Engineer: The target is an LSM domain-containing protein from Aeromonas, possibly one domain of it: MASEHEIRSMIGKRVMLEKKSGAKFFGTLLSFQKERNRVTLGNLTIINKSGGITSTTEKRYFNADSKITPEIA
The starting binder is a nanobody, numbered sequentially like the target: QVQLQESGGGLVQPGGSLRLSCIASGRTSNIEIMGWFRQVPGKERTFVSGIIWRSGFAYYVNSVKGRFTISRDRAKNTVYLQMNSLKPEDTAVYYCAAFDKSLNYQYWGQGTQVTVSS

Structure prediction before any mutation:
Amino acid sequence: MASEHEIRSMIGKRVMLEKKSGAKFFGTLLSFQKERNRVTLGNLTIINKSGGITSTTEKRYFNADSKITPEIA
Amino acid sequence: QVQLQESGGGLVQPGGSLRLSCIASGRTSNIEIMGWFRQVPGKERTFVSGIIWRSGFAYYVNSVKGRFTISRDRAKNTVYLQMNSLKPEDTAVYYCAAFDKSLNYQYWGQGTQVTVSS
Repeated sequence: MASEHEIRSMIGKRVMLEKKSGAKFFGTLLSFQKERNRVTLGNLTIINKSGGITSTTEKRYFNADSKITPEIA
Repeated sequence: QVQLQESGGGLVQPGGSLRLSCIASGRTSNIEIMGWFRQVPGKERTFVSGIIWRSGFAYYVNSVKGRFTISRDRAKNTVYLQMNSLKPEDTAVYYCAAFDKSLNYQYWGQGTQVTVSS
């Protein structure tokens, strides 16, 4: 689980966000709203728990407590 | 149109190793992810491993972590799956998959049989 500092350092970068269900979201971290415990990702490639893949240009909001890792270490 | 061709399947004993290869050809410039799925007769196809094409970021289903390694050679448009410490439970047809981001479309290979049996 990333700290606030780690999340802010990833703004503008491609990240992988993983939900507890196992779904993975590869996208650009656009913003972090600490007050709402929210991150915003865009330009998403979505991998569901069965491994199915789809993409969207629509922004999506996620809980900032999700597992978030930079795509490039 | 993208065509995927797998190779490297076969019969091995438990504890053995195999290396699968998959070459992508055709309009490959928008492929964002390549990966591997597997299917046992009578069951749905399940995810094994994937790799983000540009960055090389690899990800795996938990049951193969530490045993399987995905890699890619961008110059050859080829993805590999190194399978070590194979178990009978790994027996399946392994399919290469490639996701075209611009078309929002996933291509599939024909599959290659992997059999782990004593």
Structures and changes in binding alike are computed by a structure prediction model, not measured.

Engineer: The first replacement is N104→D in the binder's CDR3, which swaps a neutral amide for a negatively charged acid of similar size. How does it fare?

Analyst: It is predicted to impair binding severely, so the starting design stays the running best. There, binder N104 hydrogen-bonds to target T54 and S55, including the backbone of S55, and packs against T54. The mutant gives no reliable pose, so there are no new contacts to compare. The added charge may disturb this polar spot, but that is only an inference.

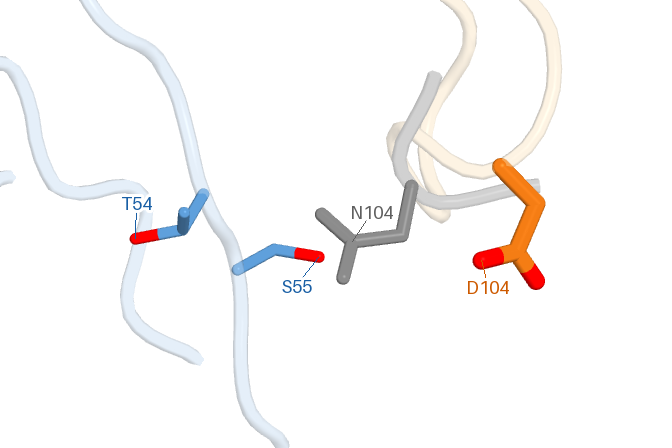
Close-up of N104→D near target T54 and S55, with the old side chain in gray, the new one in orange and the target's residues in blue. Here and below, any dashes link polar atoms that lie close in one sampled model; the text counts only contacts that most of the models share.

Engineer: Next is a double mutant, F57→Y/F99→Y, one replacement in CDR2 and one in CDR3. Each adds a hydroxyl to an aromatic ring. What happens?

Analyst: Predicted affinity is higher, and this mutant becomes the running best. At position 99, phenylalanine packs on target T45, I53, T54 and S55. Tyrosine keeps I53 and T54 and adds hydrogen bonds to S55, to both its side chain and its backbone. At position 57, the ring stays on target M16 and F26 but loses E71. A likely reason for the gain is that tyrosine can pack and hydrogen-bond at once, as Y99 does here. The two replacements arrive together, though, so neither can claim the credit alone.

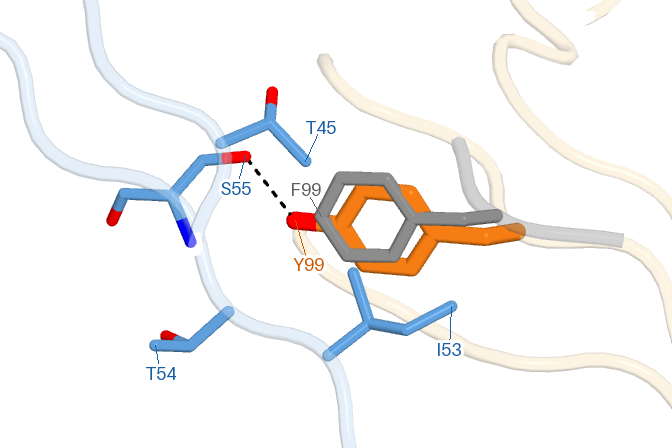
Close-up of F99→Y with target T45, I53, T54 and S55.

Engineer: On that background, I33→V in CDR1 trims one methylene from a greasy side chain. Does the difference show?

Analyst: Hardly: binding is predicted to be about the same, and the running best is unchanged. I33 packs on target I47 and I53, while V33 keeps only I53. Both side chains are hydrophobic and close in size, which probably explains why so little changes.

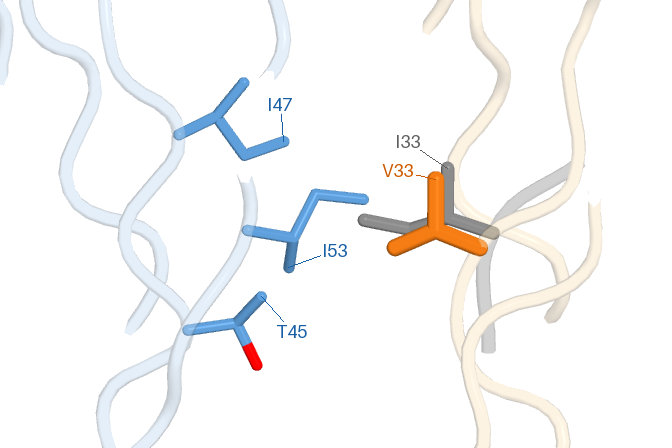
Close-up of I33→V with target T45, I47 and I53.

Engineer: Y57→L takes the new CDR2 tyrosine and makes it aliphatic. Is the ring needed there?

Analyst: The replacement is predicted to weaken binding, so Y57 stays. The contacts alone don't show why: L57 still packs on target M16 and F26, and even picks up E71. What leucine lacks is the aromatic ring and the hydroxyl, and losing one or both may be the cost.

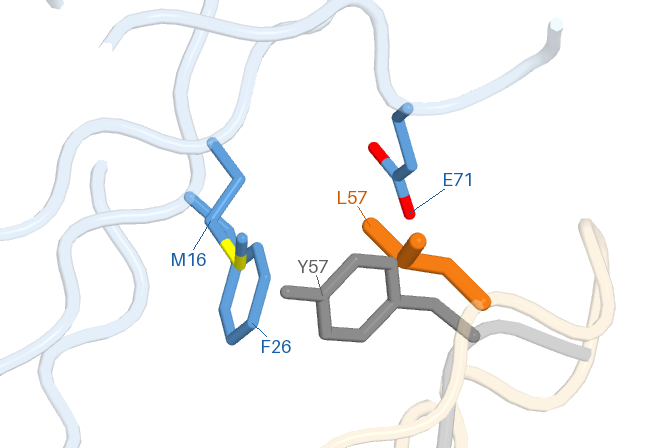
Close-up of Y57→L with target M16, F26 and E71.

Engineer: The next mutant is R54→D/N104→D. The first replacement reverses a charge in CDR2, and the second brings back the aspartate from the first mutant, now alongside Y57 and Y99. Does the company it keeps matter?

Analyst: It seems to, since this pair is predicted to improve binding and becomes the running best. Position 54 has no steady contact with the target before or after. At 104, asparagine hydrogen-bonds to target T54 in the running best, and aspartate keeps that bond while adding one to the backbone of S55. Binder K101 also gains a hydrogen bond to target T45. The extra bonds fit the gain, but they don't explain why N104→D fails in the starting design. Either the tyrosines or D54 could make the difference, and nothing here separates them.

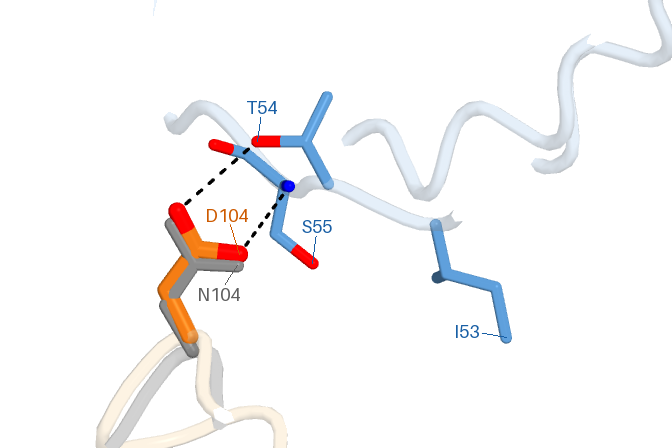
Close-up of N104→D with target I53, T54 and S55.

Engineer: E32→D/D104→L shortens an acid in CDR1 and replaces the CDR3 acid with a greasy side chain. What is the effect?

Analyst: Binding is predicted to diminish drastically, and the running best stands. E32 hydrogen-bonds to target T45 and packs against it, while D104 bonds to T54 and to the backbone of S55. The mutant's pose can't be trusted, so its own contacts are unknown. Leucine's side chain cannot form hydrogen bonds, which may be part of the trouble, but the shorter acid at 32 could share the blame.

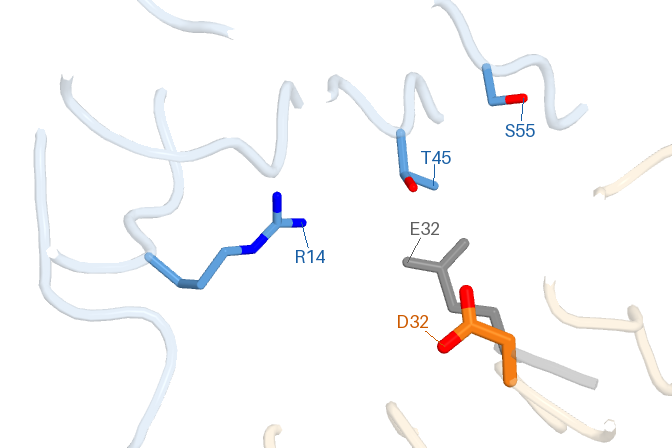
Close-up of E32→D with target R14, T45 and S55.

Engineer: I52→W puts the largest natural side chain at a CDR2 position that holds a medium-sized one. Is there room?

Analyst: Apparently not: the replacement is expected to reduce affinity greatly, and I52 is kept. Isoleucine packs on target F26 and E71, whereas the tryptophan mutant yields no dependable pose. Excess bulk is the simplest inference, and this time it concerns a single replacement.

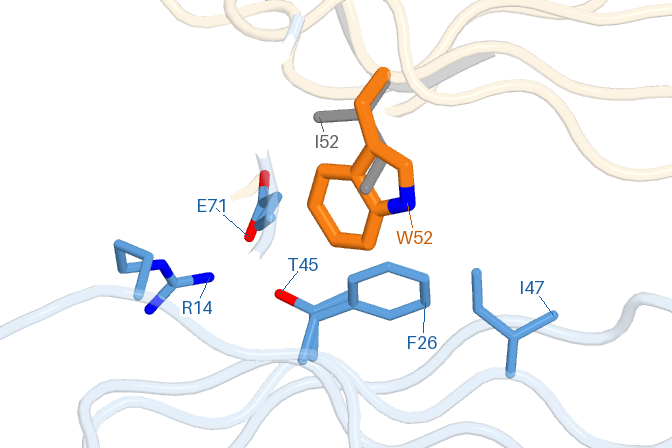
Close-up of I52→W with target R14, F26, T45, I47 and E71.

Engineer: And I52→M, which swaps the branched side chain for a slender, flexible one?

Analyst: This one is predicted to strengthen binding, and M52 joins the running best. The contacts hardly account for it, because methionine packs on the same two target residues, F26 and E71, and the only other change is that binder K101 no longer packs on target S55. A flexible side chain may simply settle better against F26 than a stiffer one.

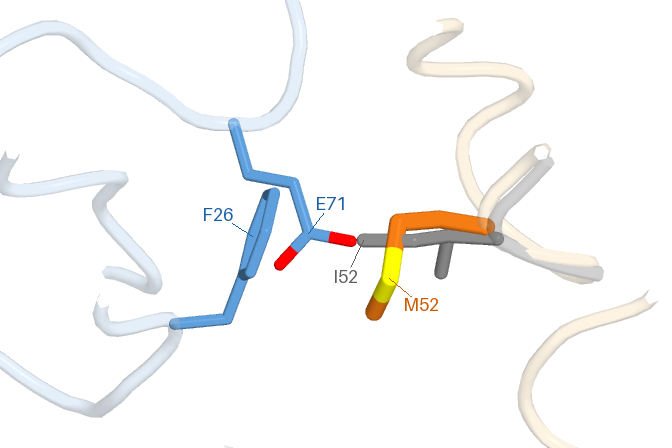
Close-up of I52→M with target F26 and E71.

Engineer: E32→W/K101→S removes a negative charge from CDR1 and a positive one from CDR3. How does the mutant do?

Analyst: It is predicted to impair binding severely, so both original residues remain. In the running best, E32 forms a salt bridge with target R14 and also hydrogen-bonds to T45. K101 bonds to T45 too, although it lies close to R14, which carries the same charge. No credible pose emerges for the mutant. Losing the acid that faces R14 is a plausible cause, but the pair doesn't isolate it from the loss of the lysine.

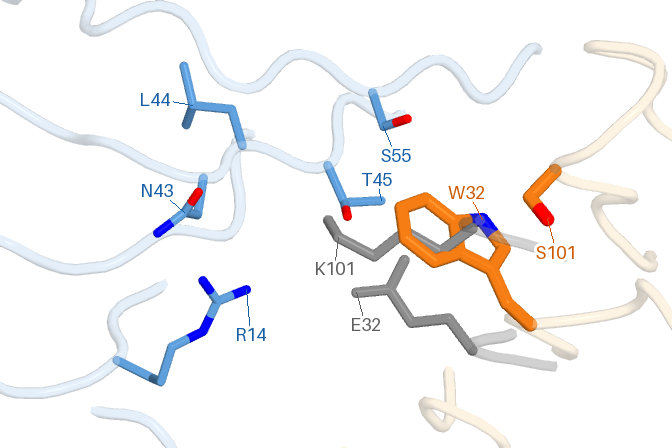
Close-up of E32→W/K101→S with target R14, N43, L44, T45 and S55.

Engineer: M52→F/Y57→W places two larger aromatic side chains next to each other in CDR2. Does more ring surface help?

Analyst: Predicted affinity is much lower, and the running best is retained. W57 does touch more of the target, adding V15 and P70 to M16, F26 and E71, while F52 keeps F26 but loses E71. The binder's whole pose shifts as well: I33 leaves target I47 and I53, and E32 no longer packs on T45. The added bulk probably pushes the binder out of place, though either replacement could be responsible.

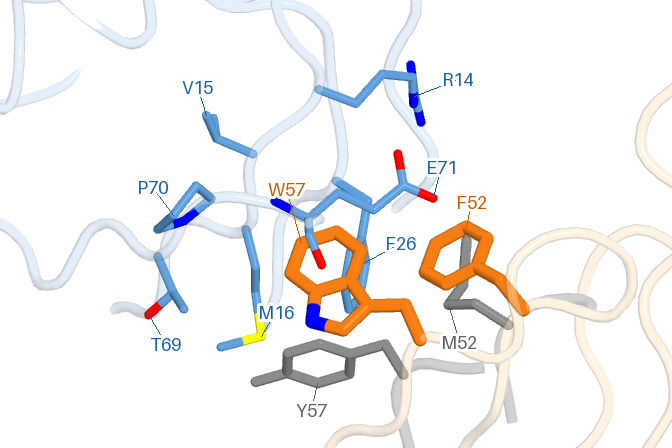
Close-up of Y57→W/M52→F with target R14, V15, M16, F26, T69, P70 and E71.

Engineer: I33→V comes up again, now with D54, M52 and D104 in place. Is the answer any different?

Analyst: No, binding is again predicted to be about unchanged, and I33 is kept. As before, valine holds on to target I53 and gives up I47. Binder K101 regains its packing on target S55. The two side chains are alike enough that this position seems tolerant of the swap in both backgrounds.

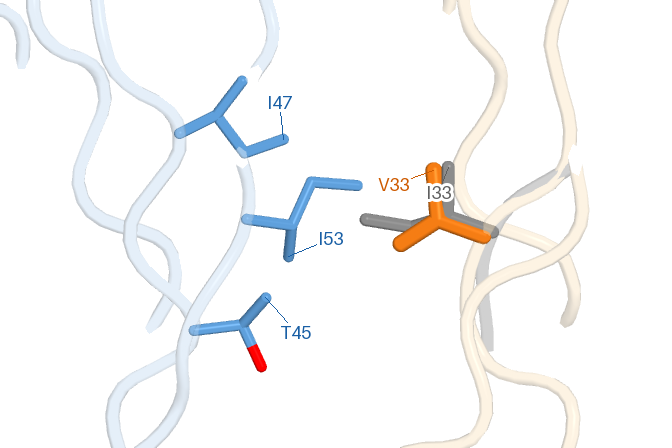
Close-up of I33→V with target T45, I47 and I53.

Engineer: Y57→R/Y99→L replaces both interface tyrosines, one with a charged side chain and the other with an aliphatic one. What follows?

Analyst: The pair is predicted to weaken binding drastically, and the tyrosines stay. Y57 packs on target M16, F26 and E71. Y99 packs on I53 and T54 and hydrogen-bonds to S55. The mutant has no reliable pose. Arginine's charge suits greasy M16 and F26 poorly, and leucine cannot replace the bonds to S55. Either loss could matter.

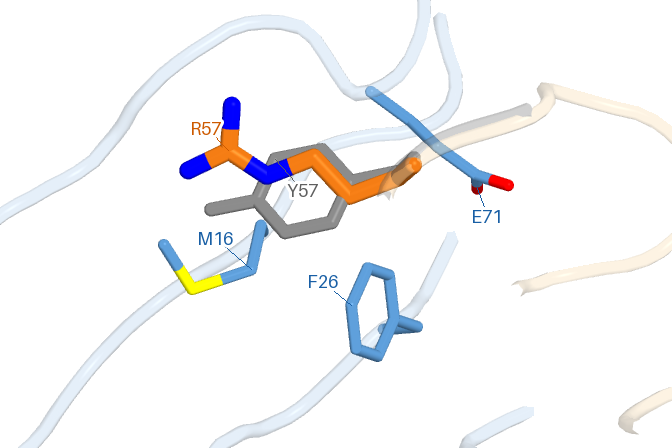
Close-up of Y57→R, laid onto the earlier design's pose, with target M16, F26 and E71.

Engineer: I33→R/Y99→R brings two positive charges to the interface, in CDR1 and CDR3. Can the target accommodate them?

Analyst: The prediction says no: affinity is expected to fall sharply, and the running best holds. I33 rests on target I47 and I53, and Y99 also packs on I53. With arginines there, the model finds no convincing pose. Charge set against isoleucines is a likely problem, but the two positions are not tested separately.

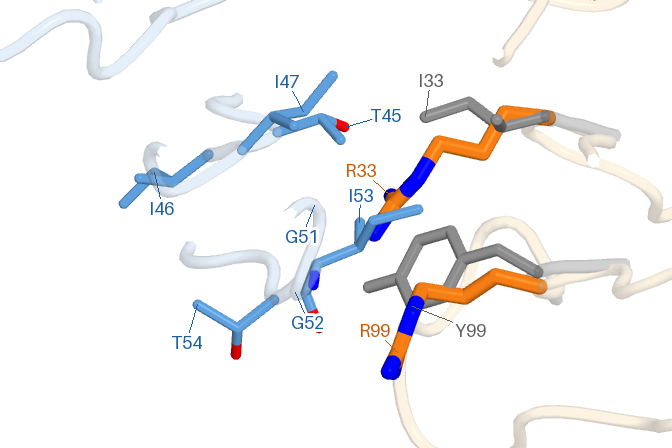
Close-up of I33→R/Y99→R, laid onto the earlier design's pose, with target T45, I46, I47, G51, G52, I53 and T54.

Engineer: Y59→S/Y99→L shrinks a CDR2 tyrosine to a small polar residue and again puts leucine at 99. Does binding survive?

Analyst: Binding is predicted to be far weaker, so neither replacement is carried forward. Y59 packs on target K24 and I47, a surface that serine is too small to cover in the same way. Leucine also lacks the hydroxyl that Y99 uses at S55. With no trustworthy pose for the mutant, the two effects can't be told apart.

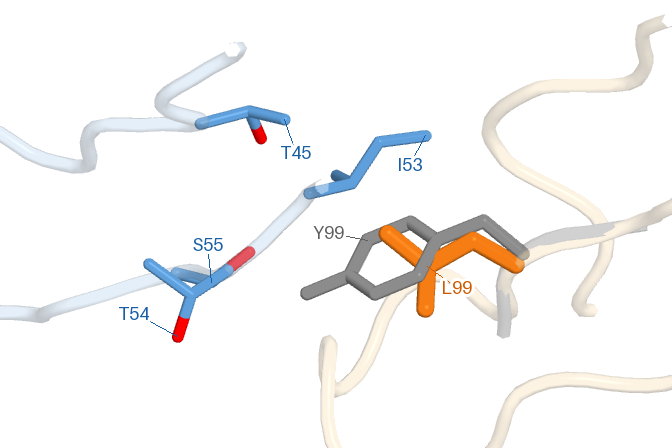
Close-up of Y99→L, laid onto the earlier design's pose, with target T45, I53, T54 and S55.

Engineer: Y57→W/Y59→F keeps both CDR2 positions aromatic but drops both hydroxyls. Is aromatic character enough?

Analyst: Not in this pair, which is predicted to impair binding severely and leaves the running best as it is. W57 again adds target V15 and P70, and F59 trades K24 for F26. Elsewhere, I33 loses target I47, and binder F47 moves from S50 and G51 to K24 and I47. The list of contacts is no poorer overall, so it doesn't explain the size of the drop. Tryptophan's bulk may disturb the neighboring packing.

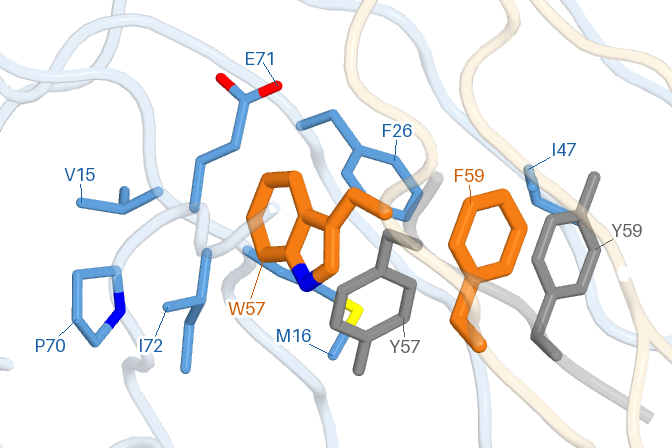
Close-up of Y57→W/Y59→F with target V15, M16, F26, I47, P70, E71 and I72.

Engineer: Y57→F/Y99→F returns both positions to the phenylalanines of the starting design, with the other accepted replacements kept. What does that do?

Analyst: It is predicted to diminish binding greatly, and the running best remains in place. The rings are still there, but the hydroxyls are gone, and with them the hydrogen bonds from Y99 to target S55. That loss is a reasonable suspect. Still, the pose is unreliable and both positions change at once.

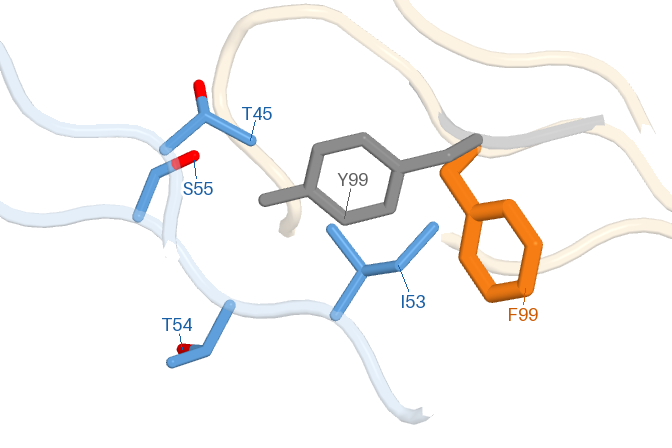
Close-up of Y99→F, laid onto the earlier design's pose, with target T45, I53, T54 and S55.

Engineer: So which design comes out on top?

Analyst: The mutant that gained I52→M, which also carries R54→D, F57→Y, F99→Y and N104→D. Its predicted affinity is far higher than the starting design's, though whether it really binds is unknown. Its sequence is: QVQLQESGGGLVQPGGSLRLSCIASGRTSNIEIMGWFRQVPGKERTFVSGIMWDSGYAYYVNSVKGRFTISRDRAKNTVYLQMNSLKPEDTAVYYCAAYDKSLDYQYWGQGTQVTVSS

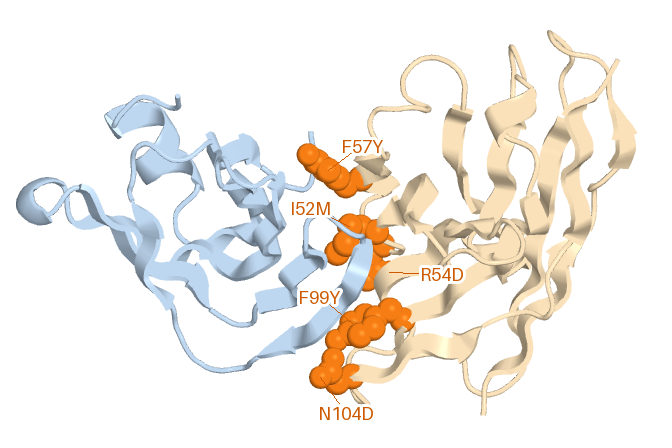
The whole final complex, with the target in pale blue, the binder in pale orange and the side chains that differ from the start as orange spheres.

Engineer: What does this target want from a binder?

Analyst: The predictions favor a greasy center with polar and charged contacts around it. In CDR2, position 52 wants a medium-sized, unbranched or branched aliphatic side chain against target F26 and E71. Methionine does best, and tryptophan fails on its own. Position 57 favors tyrosine over M16 and F26: leucine is worse by itself, while tryptophan, arginine and a return to phenylalanine fail only in pairs. Y59, over K24 and I47, is best kept, though its replacements are also tested only in pairs.

Engineer: And the other two loops?

Analyst: In CDR1, position 33 accepts isoleucine or valine near I53. Glutamate at 32 suits R14 and T45. In CDR3, tyrosine at 99 combines packing on I53 and T54 with hydrogen bonds to S55, and K101 reaches T45. Aspartate at 104 bonds to T54 and S55, but its value depends on the rest of the design, since it fails in the starting one.

Engineer: What should be avoided?

Analyst: The predictions warn against oversized side chains at 52, and probably at 57. They also give reason to be wary of arginine against the greasy patch and of losing the polar groups that meet T45, T54 and S55, although those warnings rest on paired replacements. More contacts do not guarantee a better prediction, as the tryptophans at 57 show.